Minibinder variants against the nucleoid-associated protein MARTH_orf159

The starting design is an 86-residue minibinder that sets its β-strands and their connecting loops against MARTH_orf159, a nucleoid-associated protein from Metamycoplasma arthritidis. All structures and binding outcomes here come from computation, not experiment.

Target sequence: MNINEMLKKAKRLQAEMEVEEKEIAKKEFVVKKQGIKVVMLGTRKIKTIEISPALIDPEDPELVQDLVMLAINEAIDIIDEEYDELGDKYSNTSI

Starting binder sequence: GKTYNFGILGNSDGKFEVLGEEFSYRLRNFKDRITLYVLDDENVFRFEFDKKTGKIKIYSSLKELSEAHKLILEAFKELVEEVLKQ

Predicted complex (target, then binder):
Amino acid sequence: MNINEMLKKAKRLQAEMEVEEKEIAKKEFVVKKQGIKVVMLGTRKIKTIEISPALIDPEDPELVQDLVMLAINEAIDIIDEEYDELGDKYSNTSI
Amino acid sequence: GKTYNFGILGNSDGKFEVLGEEFSYRLRNFKDRITLYVLDDENVFRFEFDKKTGKIKIYSSLKELSEAHKLILEAFKELVEEVLKQ
């Protein structure tokens, strides 16, 4: 395989990966955790947060704060895994 | 056993098991009320004892108590009633 054929293959693989990245970005990722529901887009923008009324207590705000933080971070971790798996897929298919 | 012990109704956090299911709890003893949060993977219940009226309020996003939650509520009732008698 000459250099020009290698460059053409590399461009084709890059284009395929970019299509898959755009598909991940459109996906909705849902986390349900202890009365919190977070819907996050693959762009990592938050679409919705739902909080159970059971968690709403002016005298004890720390619990809901902690649970929201945990649910958001879990959604981010899930999305990070999606992009990592995509990168691994194209690393294993090169050459 | 059945006691679930809820920190003998002082501020505490912990875990316990009912009917083969694990729960986390958060108990807070405030001036006018005692709150018990019961948490599992997806859900939360709050059982709130009013120290003036002796009544318990239940807060949850779910419409019905599971069998496990009913047992937890009864244990909470027994513990708060013991405190009132003292």

The binder meets three kinds of surface. At an acidic patch, binder Arg26 forms a salt bridge with target Asp60, binder Arg33 pairs with target Asp57 and Glu59, and binder Phe30 rests on that glutamate. Binder Glu48 lies near the like charge of target Asp57. At a hydrophobic patch, binder Tyr37, Val44 and Tyr59 together cover target Ala54, Leu55 and Leu63, while binder Arg46 hydrogen-bonds to the backbone of target Ala54 and Ile56. At the target's Gln34–Gly35 loop, binder Asp41 and Glu42 make backbone hydrogen bonds, with binder Leu39 and Val44 packed alongside.

Every substitution is made in the binder. Each design is built on, and compared with, the best one so far, called the reference.

Design 1. Arg26Lys, Leu39Met and Arg46Phe together are predicted to impair binding severely. No reliable binding pose emerges, so the new contacts are unknown. In the reference, these positions engage target Asp60, Gln34 and the backbone of Ala54 and Ile56. Phenylalanine cannot donate arginine's side-chain hydrogen bonds, a plausible cost, but the three effects cannot be separated.

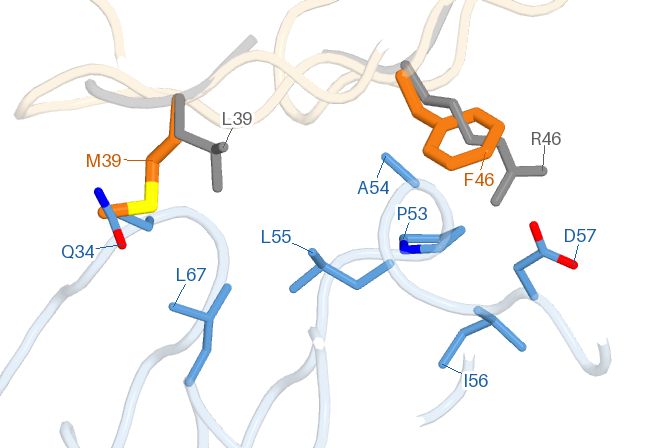
Arg46Phe and Leu39Met are laid onto the earlier design's pose near target Gln34, Ala54 and Ile56, with old side chains gray, new ones orange and target residues blue. Only one of the repeated predictions is pictured each time, with dashes for its possible hydrogen bonds; the text follows the consensus of the predictions, so the two can differ.

Design 2. With Arg33Lys, predicted affinity increases. The lysine keeps the salt bridge to target Asp57 and still lies against target Glu59, although it no longer forms an ion pair there. Binder Arg46 gains its own salt bridge to target Asp57. Possibly the smaller charged group lets two cations share that carboxylate. This design becomes the reference.

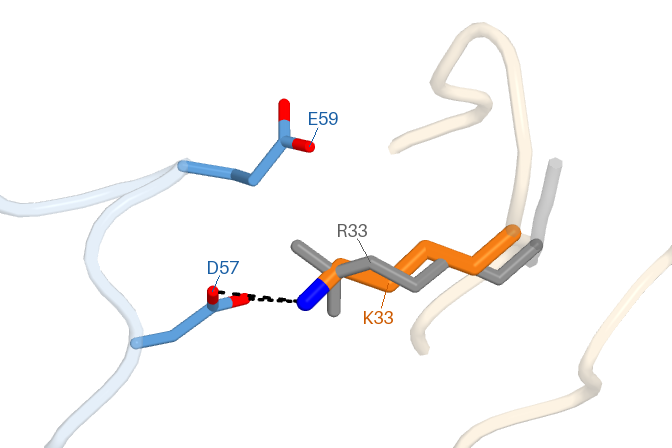
Arg33Lys is shown with target Asp57 and Glu59.

Design 3. Lys33Gln, Tyr37Met and Asp41Thr give a much poorer predicted binder, one that cannot be placed on the target with confidence. Glutamine removes the charge that pairs with target Asp57, methionine replaces the ring over target Leu55 and Leu63, and threonine alters the loop that bonds to target Gln34. Any of these could contribute.

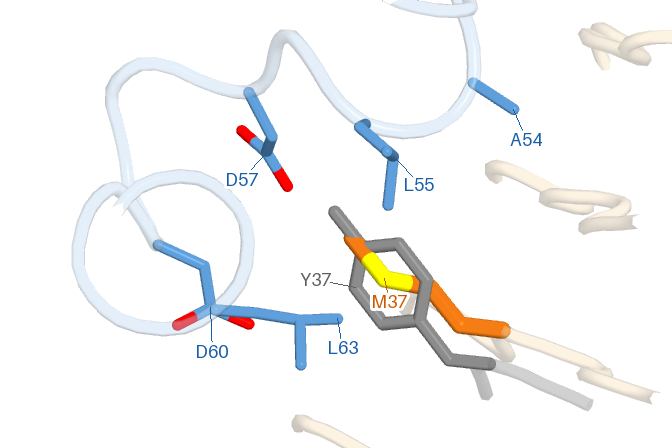
Tyr37Met is shown near target Leu55, Asp57 and Leu63.

Design 4. Leu39Glu alone makes predicted affinity far lower, and the complex has no dependable geometry. In the reference, the leucine packs against target Gln34. A carboxylate here would probably be partly shielded from water, on a target face that is already acidic, so the position appears unsuited to negative charge.

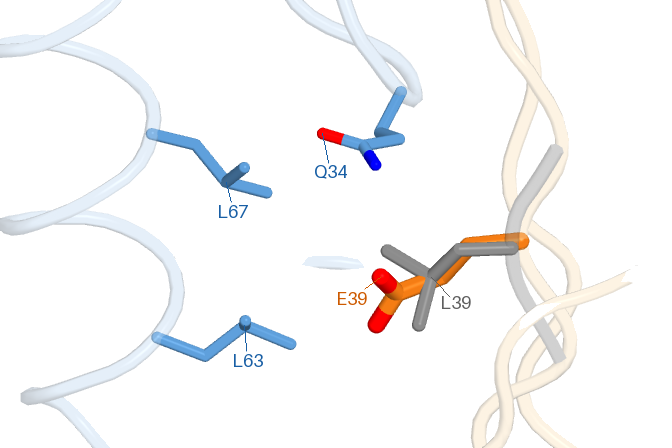
Leu39Glu is shown with target Gln34, Leu63 and Leu67.

Design 5. The combination of Thr35Lys, Tyr37Gln and Asp41Ala is far inferior by the score. Binder Thr35 only grazes target Asp57 in the reference, and without a trustworthy pose there is no telling whether lysine reaches it. A polar glutamine over target Leu55 and Leu63 may be unfavorable, as may the change in the loop facing target Gln34.

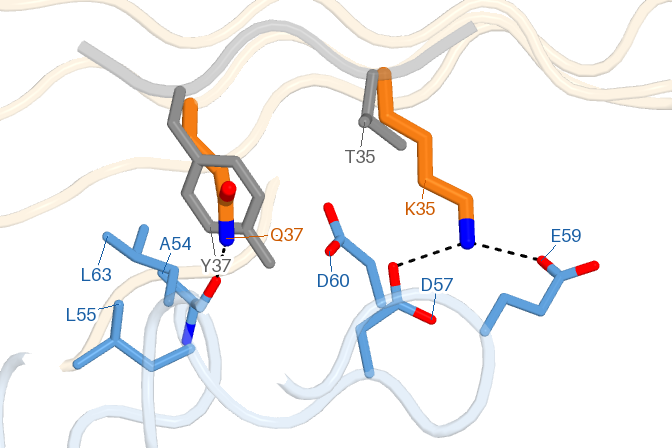
Tyr37Gln and Thr35Lys appear beside target Leu55, Asp57, Glu59 and Leu63.

Design 6. Predicted affinity decreases sharply with Lys33Arg, Leu39Tyr and Val44Gly, and the binder's placement becomes uncertain. Arginine at position 33 is compatible with the starting complex, so suspicion falls mainly on the other two. Tyrosine adds bulk and a hydroxyl beside target Gln34. Glycine removes the side chain touching target Gln34 and Leu55 and generally weakens a β-strand.

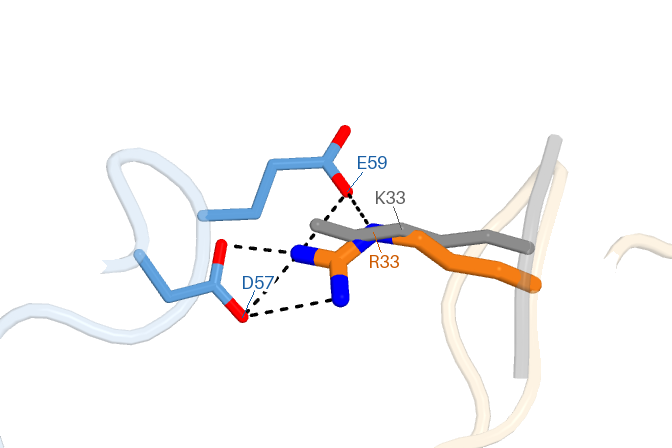
Lys33Arg is drawn with target Asp57 and Glu59.

Design 7. Tyr37Met, Leu39Thr and Glu42Trp are predicted to impair binding greatly, leaving no credible pose to inspect. The first two reshape the surface that meets target Leu55, Leu63 and Gln34. Binder Glu42 bonds to target Gln34 and Gly35 through its backbone, which tryptophan could do only if the loop kept its shape. No single cause is isolated.

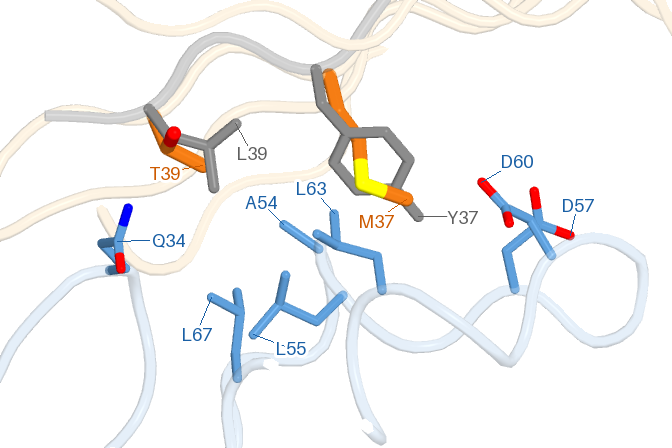
Tyr37Met and Leu39Thr are shown near target Gln34, Leu55, Leu63 and Leu67.

Design 8. With Asp40Ile, Asn43Val and Glu48His, predicted affinity is lower. Histidine removes the like charge near target Asp57 but makes no stable contact, and binder Lys33 gains a salt bridge to target Glu59. The two loop positions, marginal contacts before, gain nothing from hydrophobic side chains, and binder Glu42 loses its backbone hydrogen bond to target Gln34. Aspartate and asparagine suit turns better than β-branched residues do, so a distorted loop may outweigh any electrostatic relief.

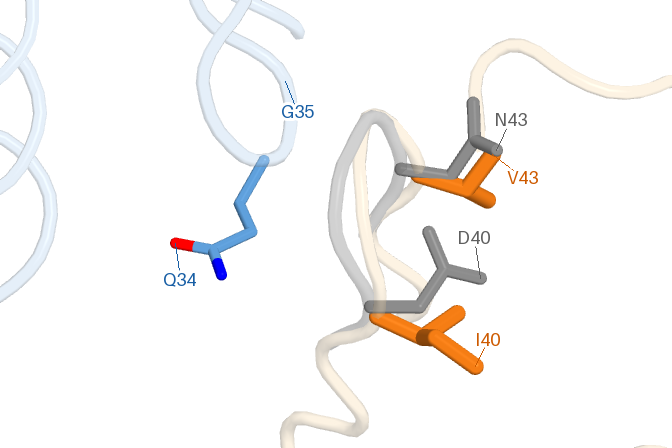
Asn43Val and Asp40Ile are shown with target Gln34 and Gly35.

Design 9. Val44Ala leaves predicted affinity about the same. Alanine retains the contact with target Leu55 but no longer reaches target Gln34. Binder Phe30 also loses its packing against target Asp60, binder Glu42 its hydrogen bond to target Gln34, and binder Arg46 its salt bridge to target Asp57. The contacts do not explain why these losses cost so little. The reference keeps valine.

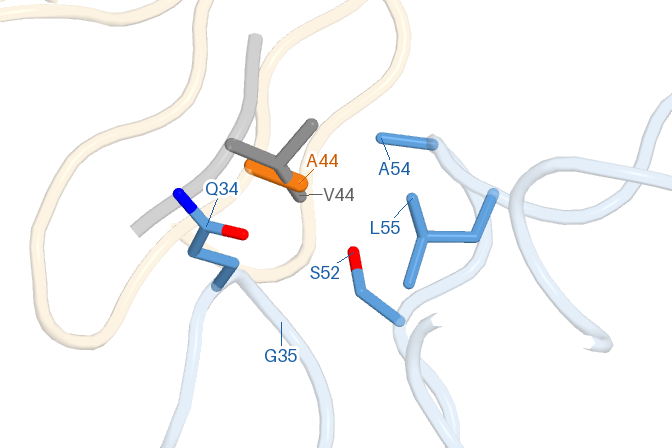
Val44Ala appears among target Gln34, Gly35, Ala54 and Leu55.

Design 10. Val44His, Arg46Val and Ser61Leu produce a far poorer predicted binder with no well-defined placement. Valine can supply neither the arginine's hydrogen bonds to the target backbone nor its salt bridge to target Asp57. Histidine puts a larger, polar ring where valine meets target Leu55. Both are plausible costs, and leucine's effect at the interface rim is unknown.

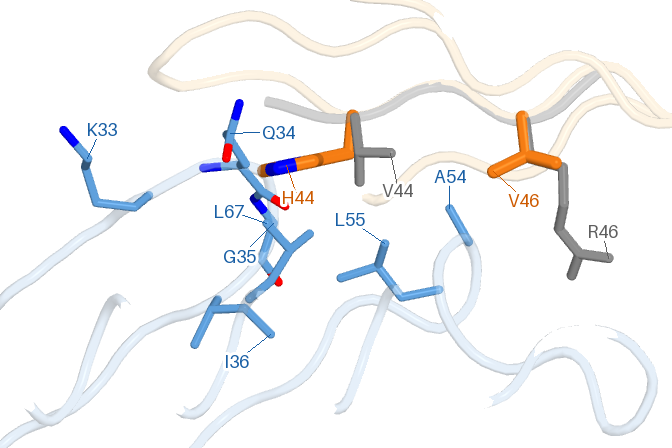
Val44His and Arg46Val are laid onto the earlier design's pose near target Gln34, Ala54 and Leu55.

Design 11. For Arg26Glu, Asp41Asn and Arg46Pro, predicted affinity is much lower, and the modelled complex is unreliable. Glutamate reverses the charge facing target Asp60. Proline removes the side chain that bonds to target Ala54, Ile56 and Asp57, and may disrupt its own strand. The milder change opposite target Gln34 cannot be judged in this company.

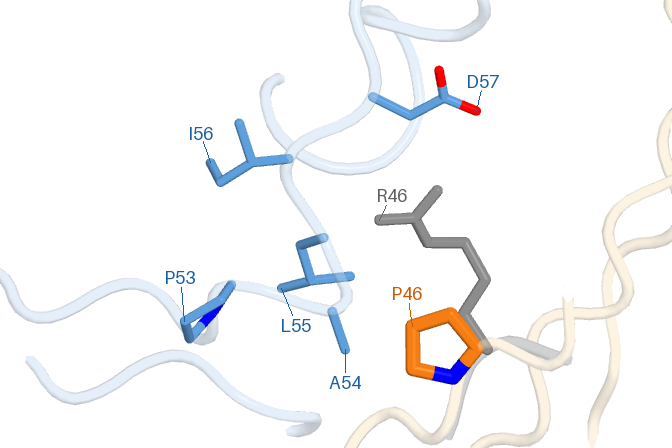
Arg46Pro is laid onto the earlier design's pose beside target Pro53 through Asp57.

Design 12. Phe30Leu, Asp40Gly and Glu42Asp make a design that is inferior by the score. Leucine only brushes target Glu59, where phenylalanine covers target Glu59 and Asp60. Binder Gly40 stays peripheral, and binder positions 41 and 42 lose their backbone hydrogen bonds to the target loop. Binder Leu39 shifts from target Gln34 to Leu63, and binder Arg26 gains a salt bridge to target Glu62. That extra ion pair apparently cannot make up for the lost packing and backbone pairing.

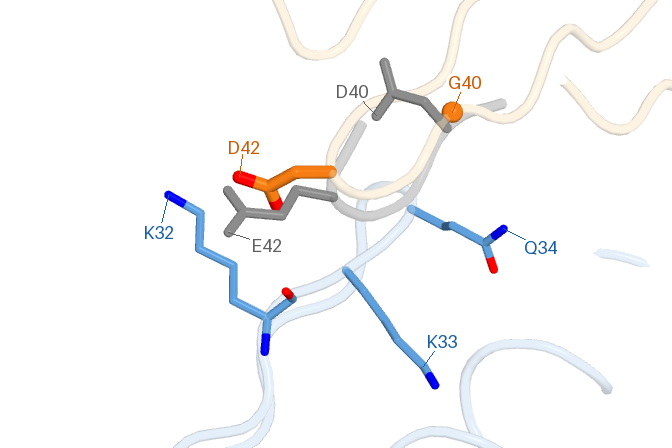
Glu42Asp and Asp40Gly are drawn with target Lys32, Lys33 and Gln34.

Design 13. Ser60Leu has essentially no effect on predicted affinity. Serine and leucine alike make only glancing contact with target Ser52 and Ala54, although binder Arg46 now also packs against target Asp57. The added hydrophobic surface seems to find little to cover at this edge, and the substitution is not carried forward.

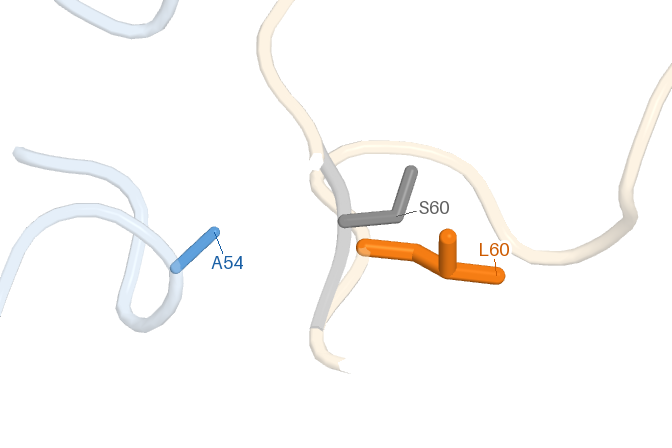
Ser60Leu is shown next to target Ala54.

Design 14. Arg26His is predicted to impair binding. Histidine still touches target Leu63 and lies against target Asp60, but a hydrogen bond replaces the salt bridge to that aspartate. A new ion pair between binder Lys33 and target Glu59 does not compensate. Histidine is shorter and mostly neutral, so this single substitution suggests that arginine's charge, its reach or both matter here.

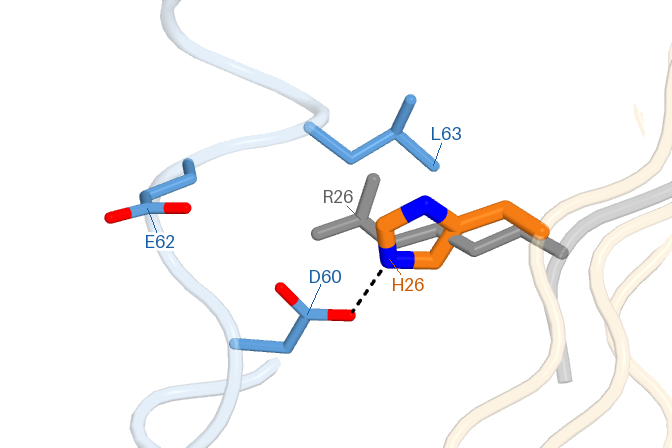
Arg26His is shown with target Asp60, Glu62 and Leu63.

Design 15. Leu27Ala, Tyr37Val and Phe45Val yield a better predicted binder. Binder Val37 keeps the contact with target Leu63 and gives up target Leu55, while positions 27 and 45 have no lasting target contact before or after. Binder Val44 gains packing against target Ala54, and binder Arg46 trades its salt bridge with target Asp57 for packing. Smaller side chains may let the sheet settle differently, but the contacts do not clearly explain the gain. All three substitutions enter the reference.

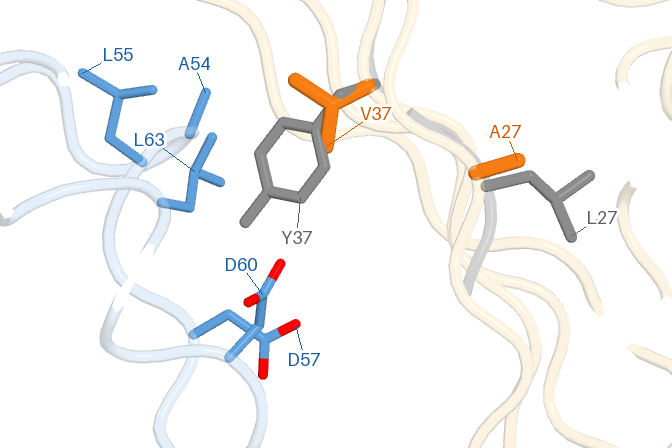
Tyr37Val and Leu27Ala are drawn with target Leu55, Asp60 and Leu63.

Design 16. Predicted affinity decreases steeply with Arg26Glu, Arg28Leu and Asp41Thr. Binder Glu26 places a negative charge beside target Asp60, in place of a salt bridge. Binder Leu28 packs against that aspartate, which the arginine only skims, while binder Phe30 loses contact with it. Binder Thr41 lacks the backbone hydrogen bond to target Gln34. Repulsion and weaker loop pairing are both likely contributors, despite an added salt bridge from binder Lys33 to target Glu59.

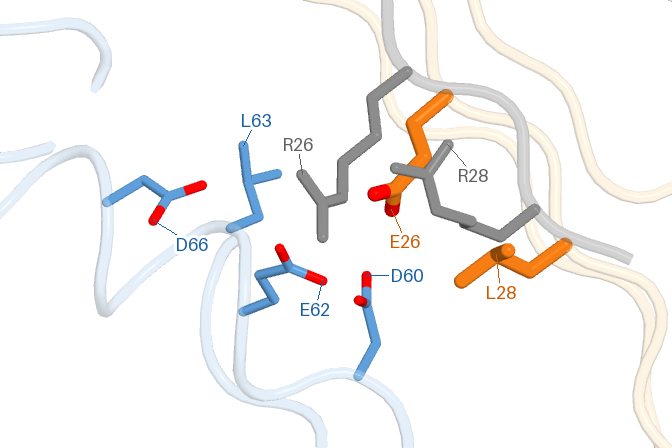
Arg26Glu and Arg28Leu appear near target Asp60, Glu62, Leu63 and Asp66.

Design 17. Leu39Phe is about level with the reference by the score. The ring keeps the contact with target Gln34 and extends to target Leu63 and Leu67. Binder Arg46 adds a hydrogen bond to the backbone of target Pro53 and packing against target Ala54. The site seems to have room for a larger nonpolar group, but the added contacts bring no clear benefit, and leucine stays.

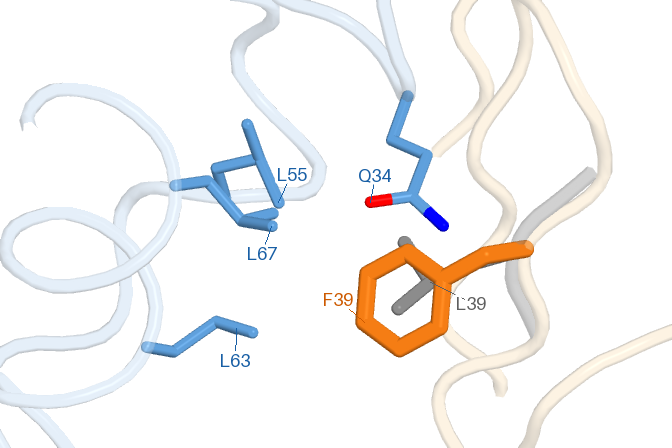
Leu39Phe is shown among target Gln34, Leu55, Leu63 and Leu67.

Design 18. Gly10Lys, Val44Ala and Ser61Asn are predicted to improve binding. Binder Lys10 makes no steady target contact, and binder Asn61 lightly touches target Ser52 and Pro53. Binder Ala44 keeps target Leu55 but lets go of target Gln34 and Ala54. Binder Arg46 now rests on target Ala54 and bonds to the backbone of target Pro53, onto which binder Tyr59 also shifts. Val44Ala alone is neutral in design 9, so the gain may depend on its companions or on the changed background. This design becomes the reference.

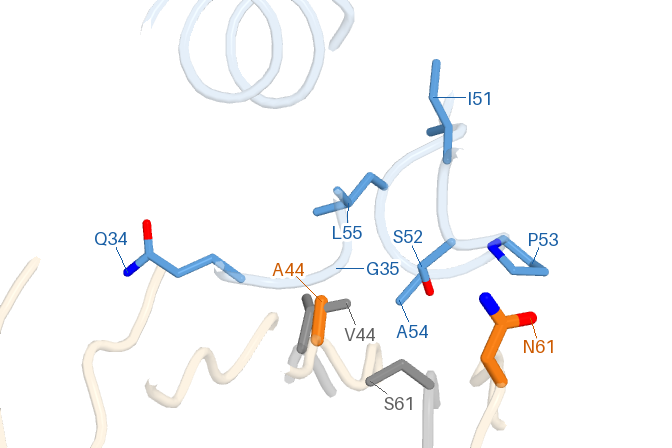
Val44Ala and Ser61Asn are shown near target Gln34, Ser52, Pro53, Ala54 and Leu55.

Design 19. With Leu39Tyr, predicted affinity is lower. Leucine in this reference touches target Gln34 and Leu67, whereas tyrosine retains only the glutamine. Because phenylalanine is tolerated in design 17, the hydroxyl near a nonpolar patch is a likelier problem than ring size, although the two backgrounds differ. Leucine is retained.

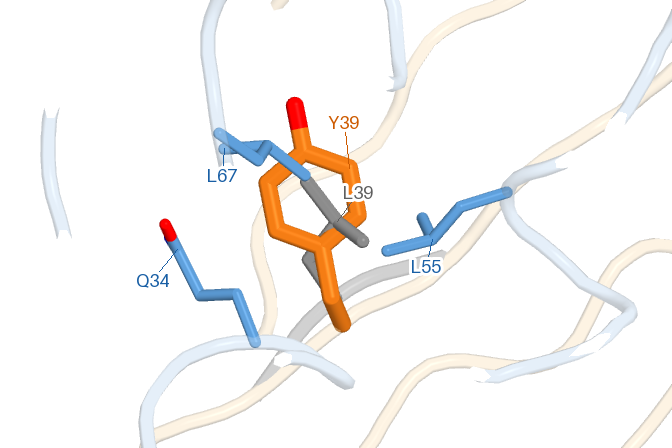
Leu39Tyr is drawn with target Gln34, Leu55 and Leu67.

Design 18 is the best overall, a far better predicted binder than the start, with a confidently modelled interface. It carries Gly10Lys, Leu27Ala, Arg33Lys, Tyr37Val, Val44Ala, Phe45Val and Ser61Asn.

Final binder sequence: GKTYNFGILKNSDGKFEVLGEEFSYRARNFKDKITLVVLDDENAVRFEFDKKTGKIKIYSNLKELSEAHKLILEAFKELVEEVLKQ

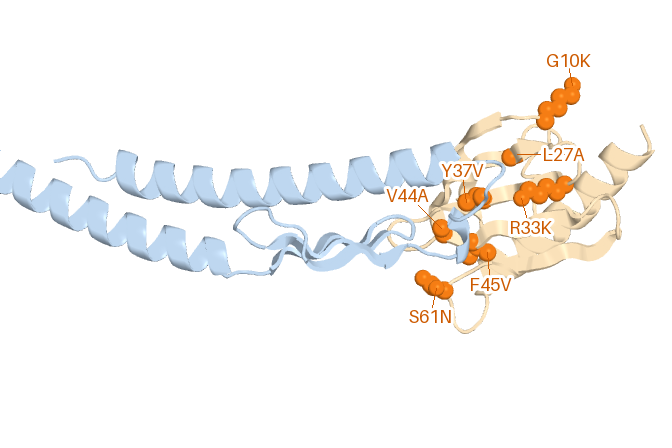
The whole final complex has the target in pale blue and the binder in pale orange, with side chains that differ from the start as orange spheres.

The predictions favor positive charge opposite the target's acidic patch. Binder Arg26 pairs with target Asp60 and is preferred to histidine, and binder Lys33 pairs with target Asp57 and is preferred to arginine, while binder Phe30 covers target Glu59. Binder Arg46 hydrogen-bonds to the backbone of target Pro53, Ala54 and Ile56. Every design replacing it fares far worse, though each carries other substitutions too.

Over the hydrophobic patch, the predictions favor modest nonpolar side chains: binder Val37 on target Leu63, binder Leu39 on target Gln34 and Leu67, and alanine or valine at binder position 44 on target Leu55. Phenylalanine is tolerated at binder position 39, and binder Tyr59 covers target Pro53 at the edge. The favored designs also leave binder loop 40–43 unchanged, so that its backbone pairs with target Gln34 and Gly35.

Single substitutions argue against glutamate or tyrosine at binder position 39 and histidine at 26. Combined substitutions argue, less decisively, against negative charge at binder position 26, glycine or histidine at 44, loss of the arginine at 46, and any change that pulls the loop away from the target's backbone.